# Side-chain chemistry of a minibinder against an archaeal methyltransferase

A protein surface that mixes charged side chains, exposed backbone and nonpolar patches sets a binder a difficult chemical problem. Covering the nonpolar parts is favorable, but any polar group that loses its water along the way needs a new partner. Our target, a class I SAM-dependent methyltransferase from Archaea, presents such a surface, formed mostly by strands and loops.

Target sequence: MGHYYSEEPSTPLKTKTIEVCLRGQCFKFITASGVFSFGKLDRGTELLIESMVLNDNWRVLDLGCGYGAIGIVASRFVDYVVMTDVNRRAVAIAKKNLKINGVRNAEVRWGNLYGPVTGEKFDTIITNPPVHAGKDILREIVINAPQHLNDGGLLQLVVRTKQGANYIKALLEESFTEVRELAKGSGYRVYAGIA

Starting minibinder, 90 residues: MPRRNNPGLSPGEQRALDRRHLRALRALLRQVERLYRAGAGATEEDRQFYEKQMRILRRAIAQVEAGSASNGYIEIVILRVRRALRRHAQ

Predicted complex (target, then binder):
Amino acid sequence: MGHYYSEEPSTPLKTKTIEVCLRGQCFKFITASGVFSFGKLDRGTELLIESMVLNDNWRVLDLGCGYGAIGIVASRFVDYVVMTDVNRRAVAIAKKNLKINGVRNAEVRWGNLYGPVTGEKFDTIITNPPVHAGKDILREIVINAPQHLNDGGLLQLVVRTKQGANYIKALLEESFTEVRELAKGSGYRVYAGIA
Amino acid sequence: MPRRNNPGLSPGEQRALDRRHLRALRALLRQVERLYRAGAGATEEDRQFYEKQMRILRRAIAQVEAGSASNGYIEIVILRVRRALRRHAQ
């Protein structure tokens, strides 16, 4: 038998493949232990994907992409998607998921928050921020988003209603000209800030 | 095949909506251009404000003309620009 290569993390690495249908199309995703939402599609992510605003000629940033659900679905409707994550396992899995789903108009970059996209602008930034990120990370995501948006561009995010929705809404109102709630359900809300 | 993400409208209904959106966007653009030319932007801040609204409107018009616009996004743009103009006038 072949020797499994891993320094130690190979024994914790587990994968599951899921199939989901979103926005009228079906997708196959490899998910991995140590990457958000192992073995499933997060309900907040599902609500975000079904409600997010996309246009055909847009450049999109999927910030904190995980295994890539948001960016891969967006790629069906836009010109180009940049996907970023600080988790190297997430980046590797997202790249595999691009290939499995036949996505040619997207790329995955490793890095923290907006570091991998310094100097770039997008028509929308879409994110499901990690629940445990804390207020400092959420603030950084929101406050720095306008410098990465074209005029009239959107920051679109999902949050749990009980875990800081009022804080995030207030932070969006501080940073953006207009804020809209795009959807709510299953204990989540989706907001858009318009630059 | 078109990648437009506006389900629920026939092609004819979408064309009619596009015409309504273009009329509203172009009317706003003319209004902003008039304010900009009339010296309503006497300060640099005022000038930059009107220039920003014109960029937003021109980009939205181009997207509708190209058939790439989300209906929801265009409605957001129209409302956003109208609100911005009202606030600036106060």
């Amino acid at each position: 038998m072949g020797h499994y290569y891993s320094e130690e993390p190979s024994t914790p690495l587990k994968t599951k493949t899921i199939e989901v249908c979103l926005r009228g199309q079906c997708f196959k995703f490899i998910t991995a232990s140590g990457v958000f939402s192992f073995g499933k599609l997060d309900r907040g992510t599902e609500l975000l994907i079904e409600s997010m605003v996309l246009n055909d000629n847009w450049r999109v940033l999927d910030l904190g992409c995980g295994y890539g659900a948001i960016g891969i679905v967006a790629s069906r409707f836009v010109d180009y998607v940049v996907m970023t994550d600080v988790n190297r396992r997430a980046v590797a899995i997202a790249k595999k998921n691009l290939k499995i789903n036949g996505v040619r108009n997207a790329e995955v970059r490793w890095g923290n928050l907006y570091g991998p996209v310094t100097g770039e602008k997008f028509d929308t930034i879409i994110t499901n921020p990690p629940v445990h990120a804390g207020k400092d990370i959420l603030r950084e995501i929101v406050i720095n988003a306008p410098q990465h948006l074209n005029d009239g561009g959107l920051l679109q995010l999902v949050v749990r209603t009980k875990q800081g929705a009022n804080y995030i809404k207030a932070l969006l109102e501080e940073s953006f000209t207009e804020v809209r709630e795009l959807a709510k359900g299953s204990g989540y809300r989706v907001y858009a800030g318009i630059a | 095949m078109p990648r437009r993400n506006n389900p629920g409208l026939s092609p004819g209904e979408q064309r009619a909506l596009d015409r309504r959106h273009l009329r509203a966007l172009r009317a706003l653009l003319r209004q902003v251009e008039r304010l900009y030319r009339a010296g309503a932007g006497a300060t640099e801040e005022d000038r930059q404000f009107y220039e920003k609204q014109m960029r937003i409107l021109r980009r939205a018009i181009a997207q509708v003309e190209a058939g790439s616009a989300s209906n929801g996004y265009i409605e957001i743009v129209i409302l956003r620009v109208r609100r911005a103009l009202r606030r600036h006038a106060q």

Every structure and binding effect described here is computed rather than measured. Each mutant is made from the running best and compared with it. Mutations are always in the binder, and target residues are marked as such.

## R55K/Y73R

Per the model, R55K/Y73R probably lowers affinity for the target. Position 55 in helix 2 stays positive, while position 73 in helix 3 trades an aromatic ring for a charge. Neither the start nor this mutant docks reliably, so contacts cannot explain the loss.

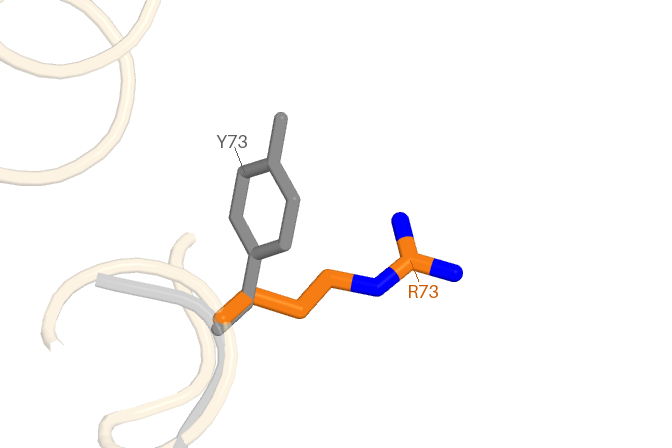
Y73R, with the old binder laid onto the new pose, old side chain gray and new orange; target residues, blue in the close-ups, are too distant to draw here. The close-ups each come from a single predicted structure, whose polar contacts are dashed; the text follows the consensus of the predictions, so the two can differ.

## S70N

S70N is predicted to be indistinguishable from the running best. Asparagine gives this loop a longer polar side chain, but the binder's placement remains uncertain. We keep the starting design.

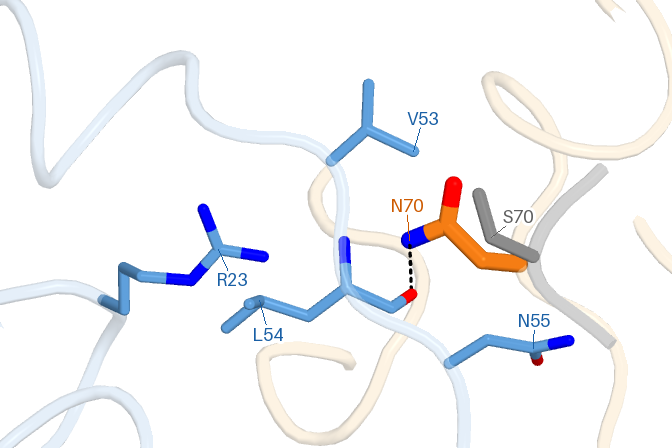
S70N with target R23, V53, L54 and N55.

## Y73I/L79Y

With Y73I/L79Y in place, predicted binding falls. Helix 3 loses a ring at one position and gains one at another. Without a dependable pose or the single mutants, we cannot apportion the effect.

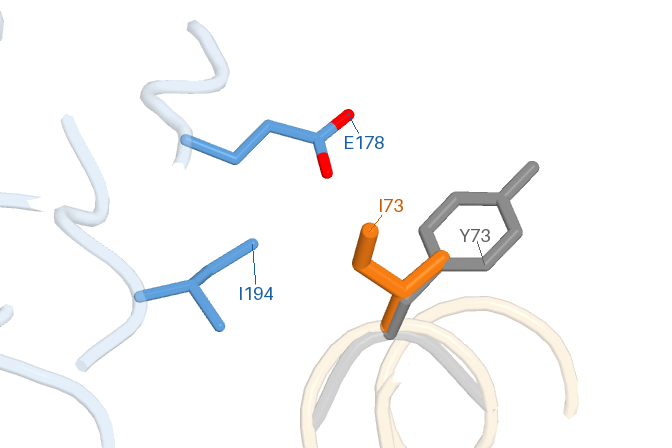
Y73I with target E178 and I194, the old binder laid onto the new pose.

## Q63M

According to the model, Q63M probably boosts affinity by a large margin. The binder now adopts a well-defined pose, with M63 in helix 2 resting against target N55. Methionine has a reach similar to glutamine's but no amide to satisfy, so it may be easier to bury. Q63M is carried forward.

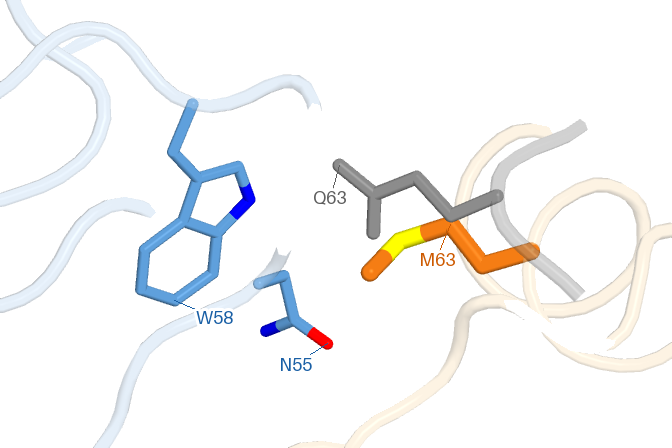
Q63M with target N55 and W58.

## R80G

R80G comes out as probably tighter than the running best in the prediction. In helix 3, R80 lies against target T177, E178 and I194 and hydrogen-bonds to the backbone of target A195. Glycine only grazes the first three, but binder I76 gains packing against target L154.

Removing a bulky side chain plausibly lets the helix settle better, so a residue with many contacts can still be a liability. R80G joins the running best.

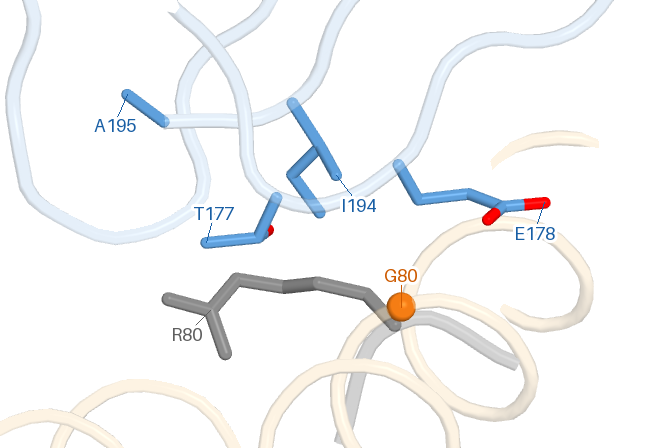
R80G with target T177, E178, I194 and A195.

## M1L/Y73L

With M1L/Y73L, predicted binding falls sharply and the pose becomes uncertain. M1 has no lasting contact, whereas Y73 nestles against target W58, G152 and L154 and hydrogen-bonds to the G152 backbone. Leucine offers neither the flat ring nor the hydroxyl. Losing tyrosine is the likelier cause, although the paired mutation prevents a firm assignment.

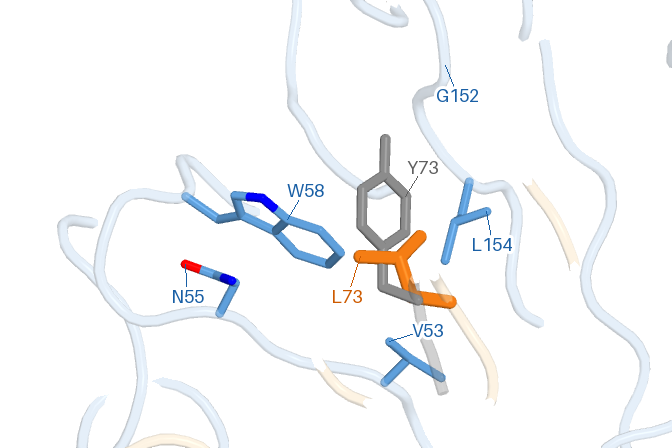
Y73L with target V53, N55, W58, G152 and L154.

## A84H

The model suggests that A84H lowers affinity. Alanine in helix 3 just brushes target T177, while histidine packs against it and adds a hydrogen bond. These contacts do not explain the loss; perhaps stripping water from the imidazole costs more than the bond repays.

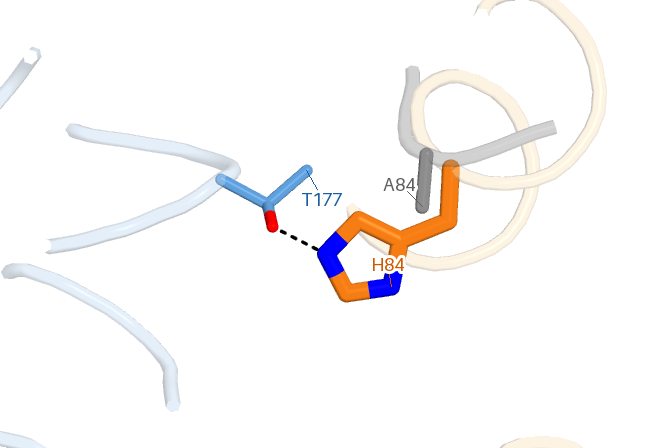
A84H with target T177.

## M1R

In predicted binding, M1R is probably no different from the running best. The first residue goes from no stable contact to a glancing one with target D56. Opposite charges presumably gain little from so loose an encounter, and M1 stays.

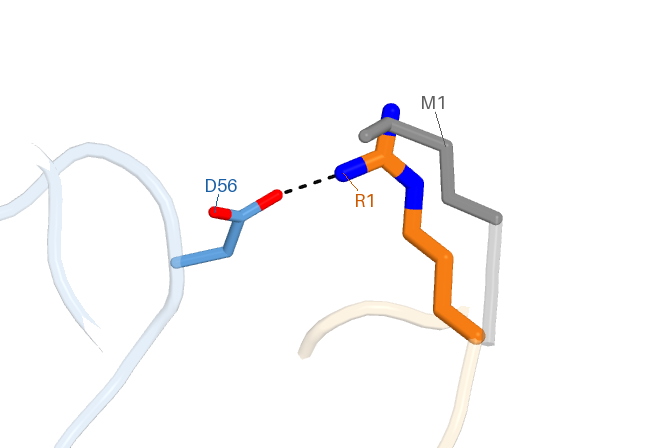
M1R with target D56.

## S70N/G72T

With S70N/G72T in place, predicted binding rises. Like serine, N70 uses its backbone to hydrogen-bond to target N55, but it also bonds to the backbone of target L54 and leans on target V53. T72 in helix 3 meets the same valine, where glycine made no lasting contact. Further along, binder E75 gains a salt bridge to target R180, and binder L79 loses its packing against that arginine.

S70N alone is neutral in the poorly docked starting design, so the gain could reflect T72, the pair, or an asparagine that helps only once the binder is seated. Both mutations are carried forward.

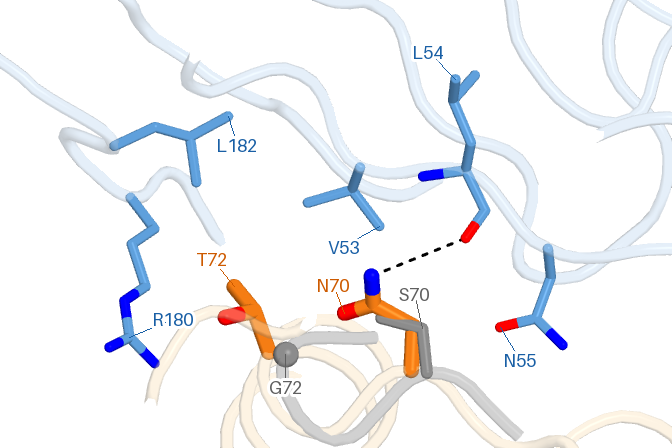
S70N/G72T with target V53, L54, N55, R180 and L182.

## M1A

Per the model, M1A probably does not alter affinity. Neither residue holds a contact with the target, which fits a terminus that contributes little. The running best is unchanged.

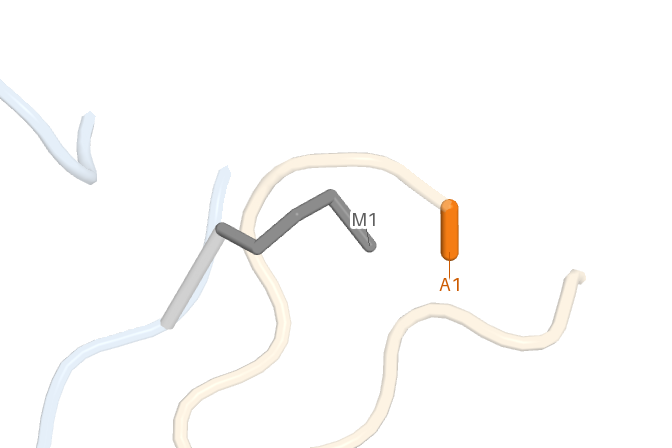
M1A, the old binder laid onto the new pose, with no target residue near enough to draw.

## R59Y

R59Y is predicted to bind far more loosely than the running best. R59 in helix 2 forms a salt bridge with target D123, which neutral tyrosine cannot reproduce. The binder takes a different pose, with Y59 against target R23 and hydrogen-bonded to the side chain and backbone of target E50. We infer that the original charge pair helps locate the whole binder.

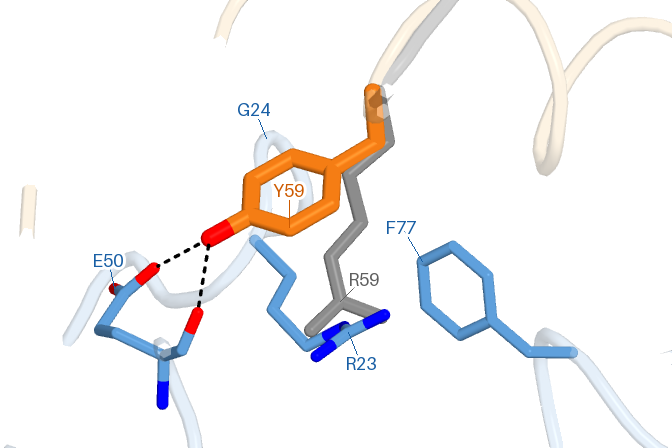
R59Y with target R23, G24, E50 and F77, the old binder laid onto the new pose.

## N5L/L79V

With N5L/L79V, computed binding stays level. In the opening loop, N5 has no regular partner, and leucine only skims target L54, N55 and D56. In helix 3, valine preserves the packing of L79 against target E178, suggesting that a shorter branched side chain suffices. Neither mutation is retained.

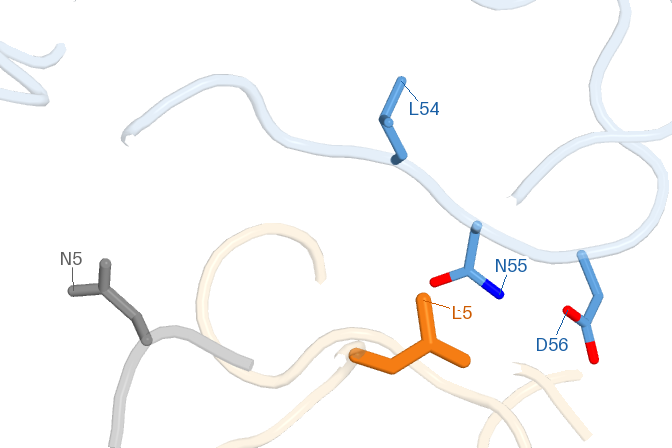
N5L with target L54, N55 and D56, the old binder laid onto the new pose.

## S68H

The model indicates that S68H probably leaves affinity unchanged. This loop residue keeps its backbone hydrogen bond to target N55, and histidine adds packing and a hydrogen bond with target D56. The new bond may simply replace one to water.

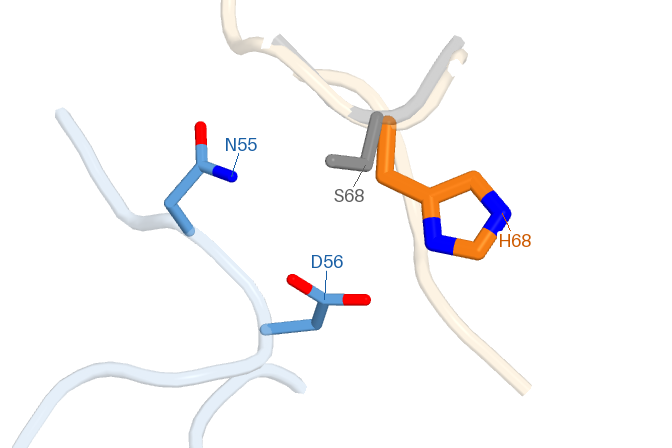
S68H with target N55 and D56.

## S68K

S68K is expected to bind about as well as the running best. Lysine forms a salt bridge with target D56 while the backbone bond to target N55 persists. Serine, histidine and lysine fare alike, suggesting that their shared backbone interaction matters more than the side chain. S68 stays.

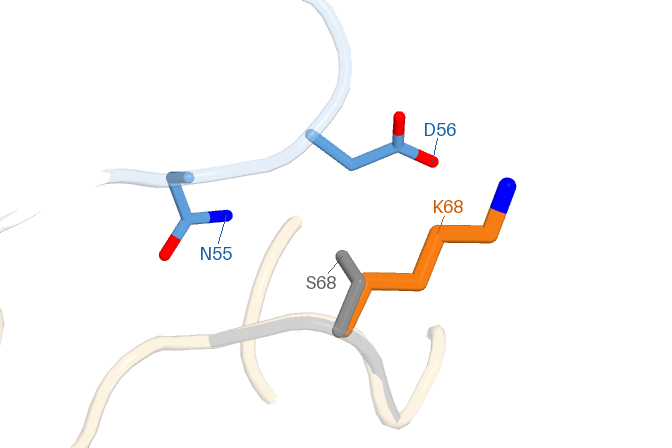
S68K with target N55 and D56.

## R3Y

With R3Y in place, modelled binding holds steady. R3 in the opening loop has no persistent contact, and tyrosine merely brushes target R23, L54, N55 and D56. Binder V77 gains packing against target I194, while binder N70 loses its bond to the target L54 backbone. These shifts may cancel, and we keep R3.

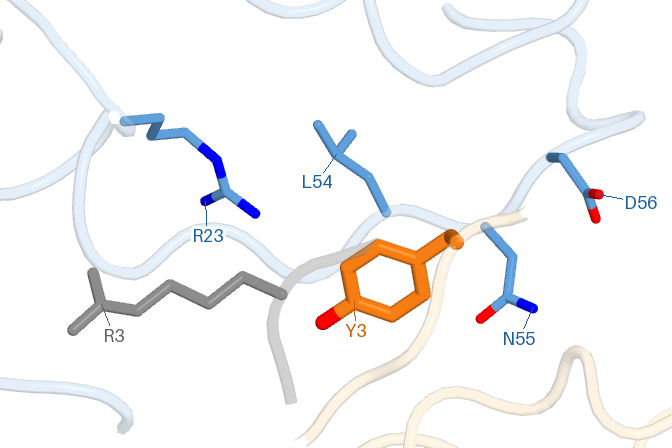
R3Y with target R23, L54, N55 and D56, the old binder laid onto the new pose.

## G80A

By the model's estimate, G80A probably has no effect on affinity. Glycine lightly touches target T177 and E178, whereas alanine packs against target E178 and I194. Alanine generally suits helices better, yet brings no clear gain here. The position appears to accept a methyl group more readily than arginine's bulk and charge. G80 stays.

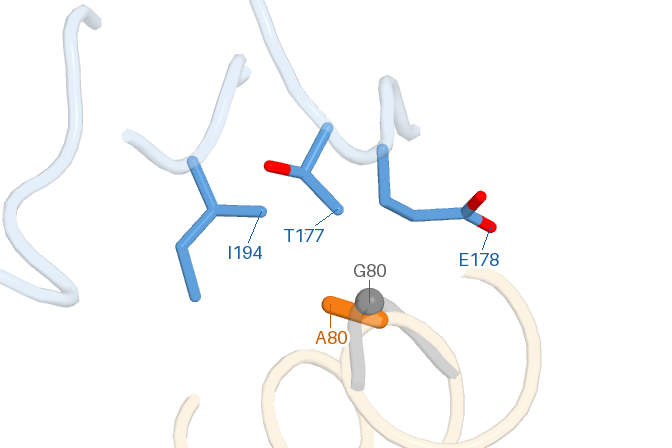
G80A with target T177, E178 and I194.

## E75A

E75A probably matches the running best in predicted affinity. The salt bridge from helix 3 to target R180 gives way to a faint contact. This charge pair seems dispensable, perhaps because water competes well for both partners. The mutation is not adopted.

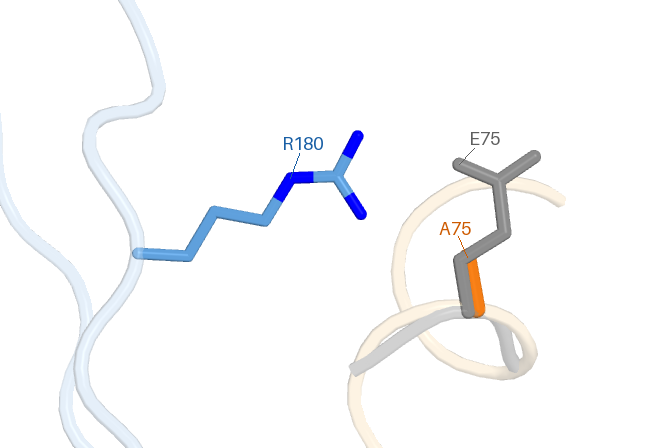
E75A with target R180.

## The overall best design

The best design carries Q63M/S70N/G72T/R80G. It has a confidently modelled interface and is predicted to bind far better than the start.

Final sequence: MPRRNNPGLSPGEQRALDRRHLRALRALLRQVERLYRAGAGATEEDRQFYEKQMRILRRAIAMVEAGSANNTYIEIVILGVRRALRRHAQ

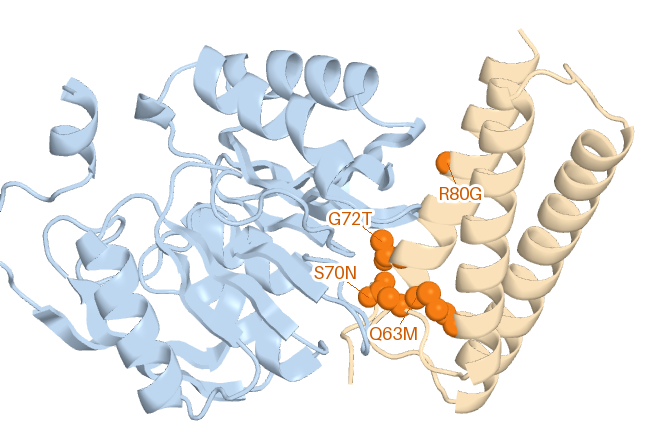
The whole final complex, target pale blue and binder pale orange, with side chains that differ from the start as orange spheres.

## What this target wants from a binder

On helix 2, the predictions favor methionine at 63 against target N55 and arginine at 59 paired with target D123. Binder K52, R55 and I56 gather around target D151, although their individual contributions are untested.

Around the start of helix 3, they favor N70 and T72 together, modest polar side chains that cover target V53, with loop backbone bonds to target N55. Position 73 appears to want tyrosine, its ring against target W58 and L154 and its hydrogen bond reaching the target G152 backbone. Further along, binder I76 packs against target R180 and I194, and position 80 does best with glycine or alanine. Binder R83 and R87 complete the modelled interface at target E178 and T177.

The predictions argue against arginine at 80, histidine at 84 and tyrosine at 59, and every mutant that replaces Y73 fares worse, though always alongside a second mutation. They give little reason to remodel the N-terminus or pursue target D56, where added contacts bring no predicted gain.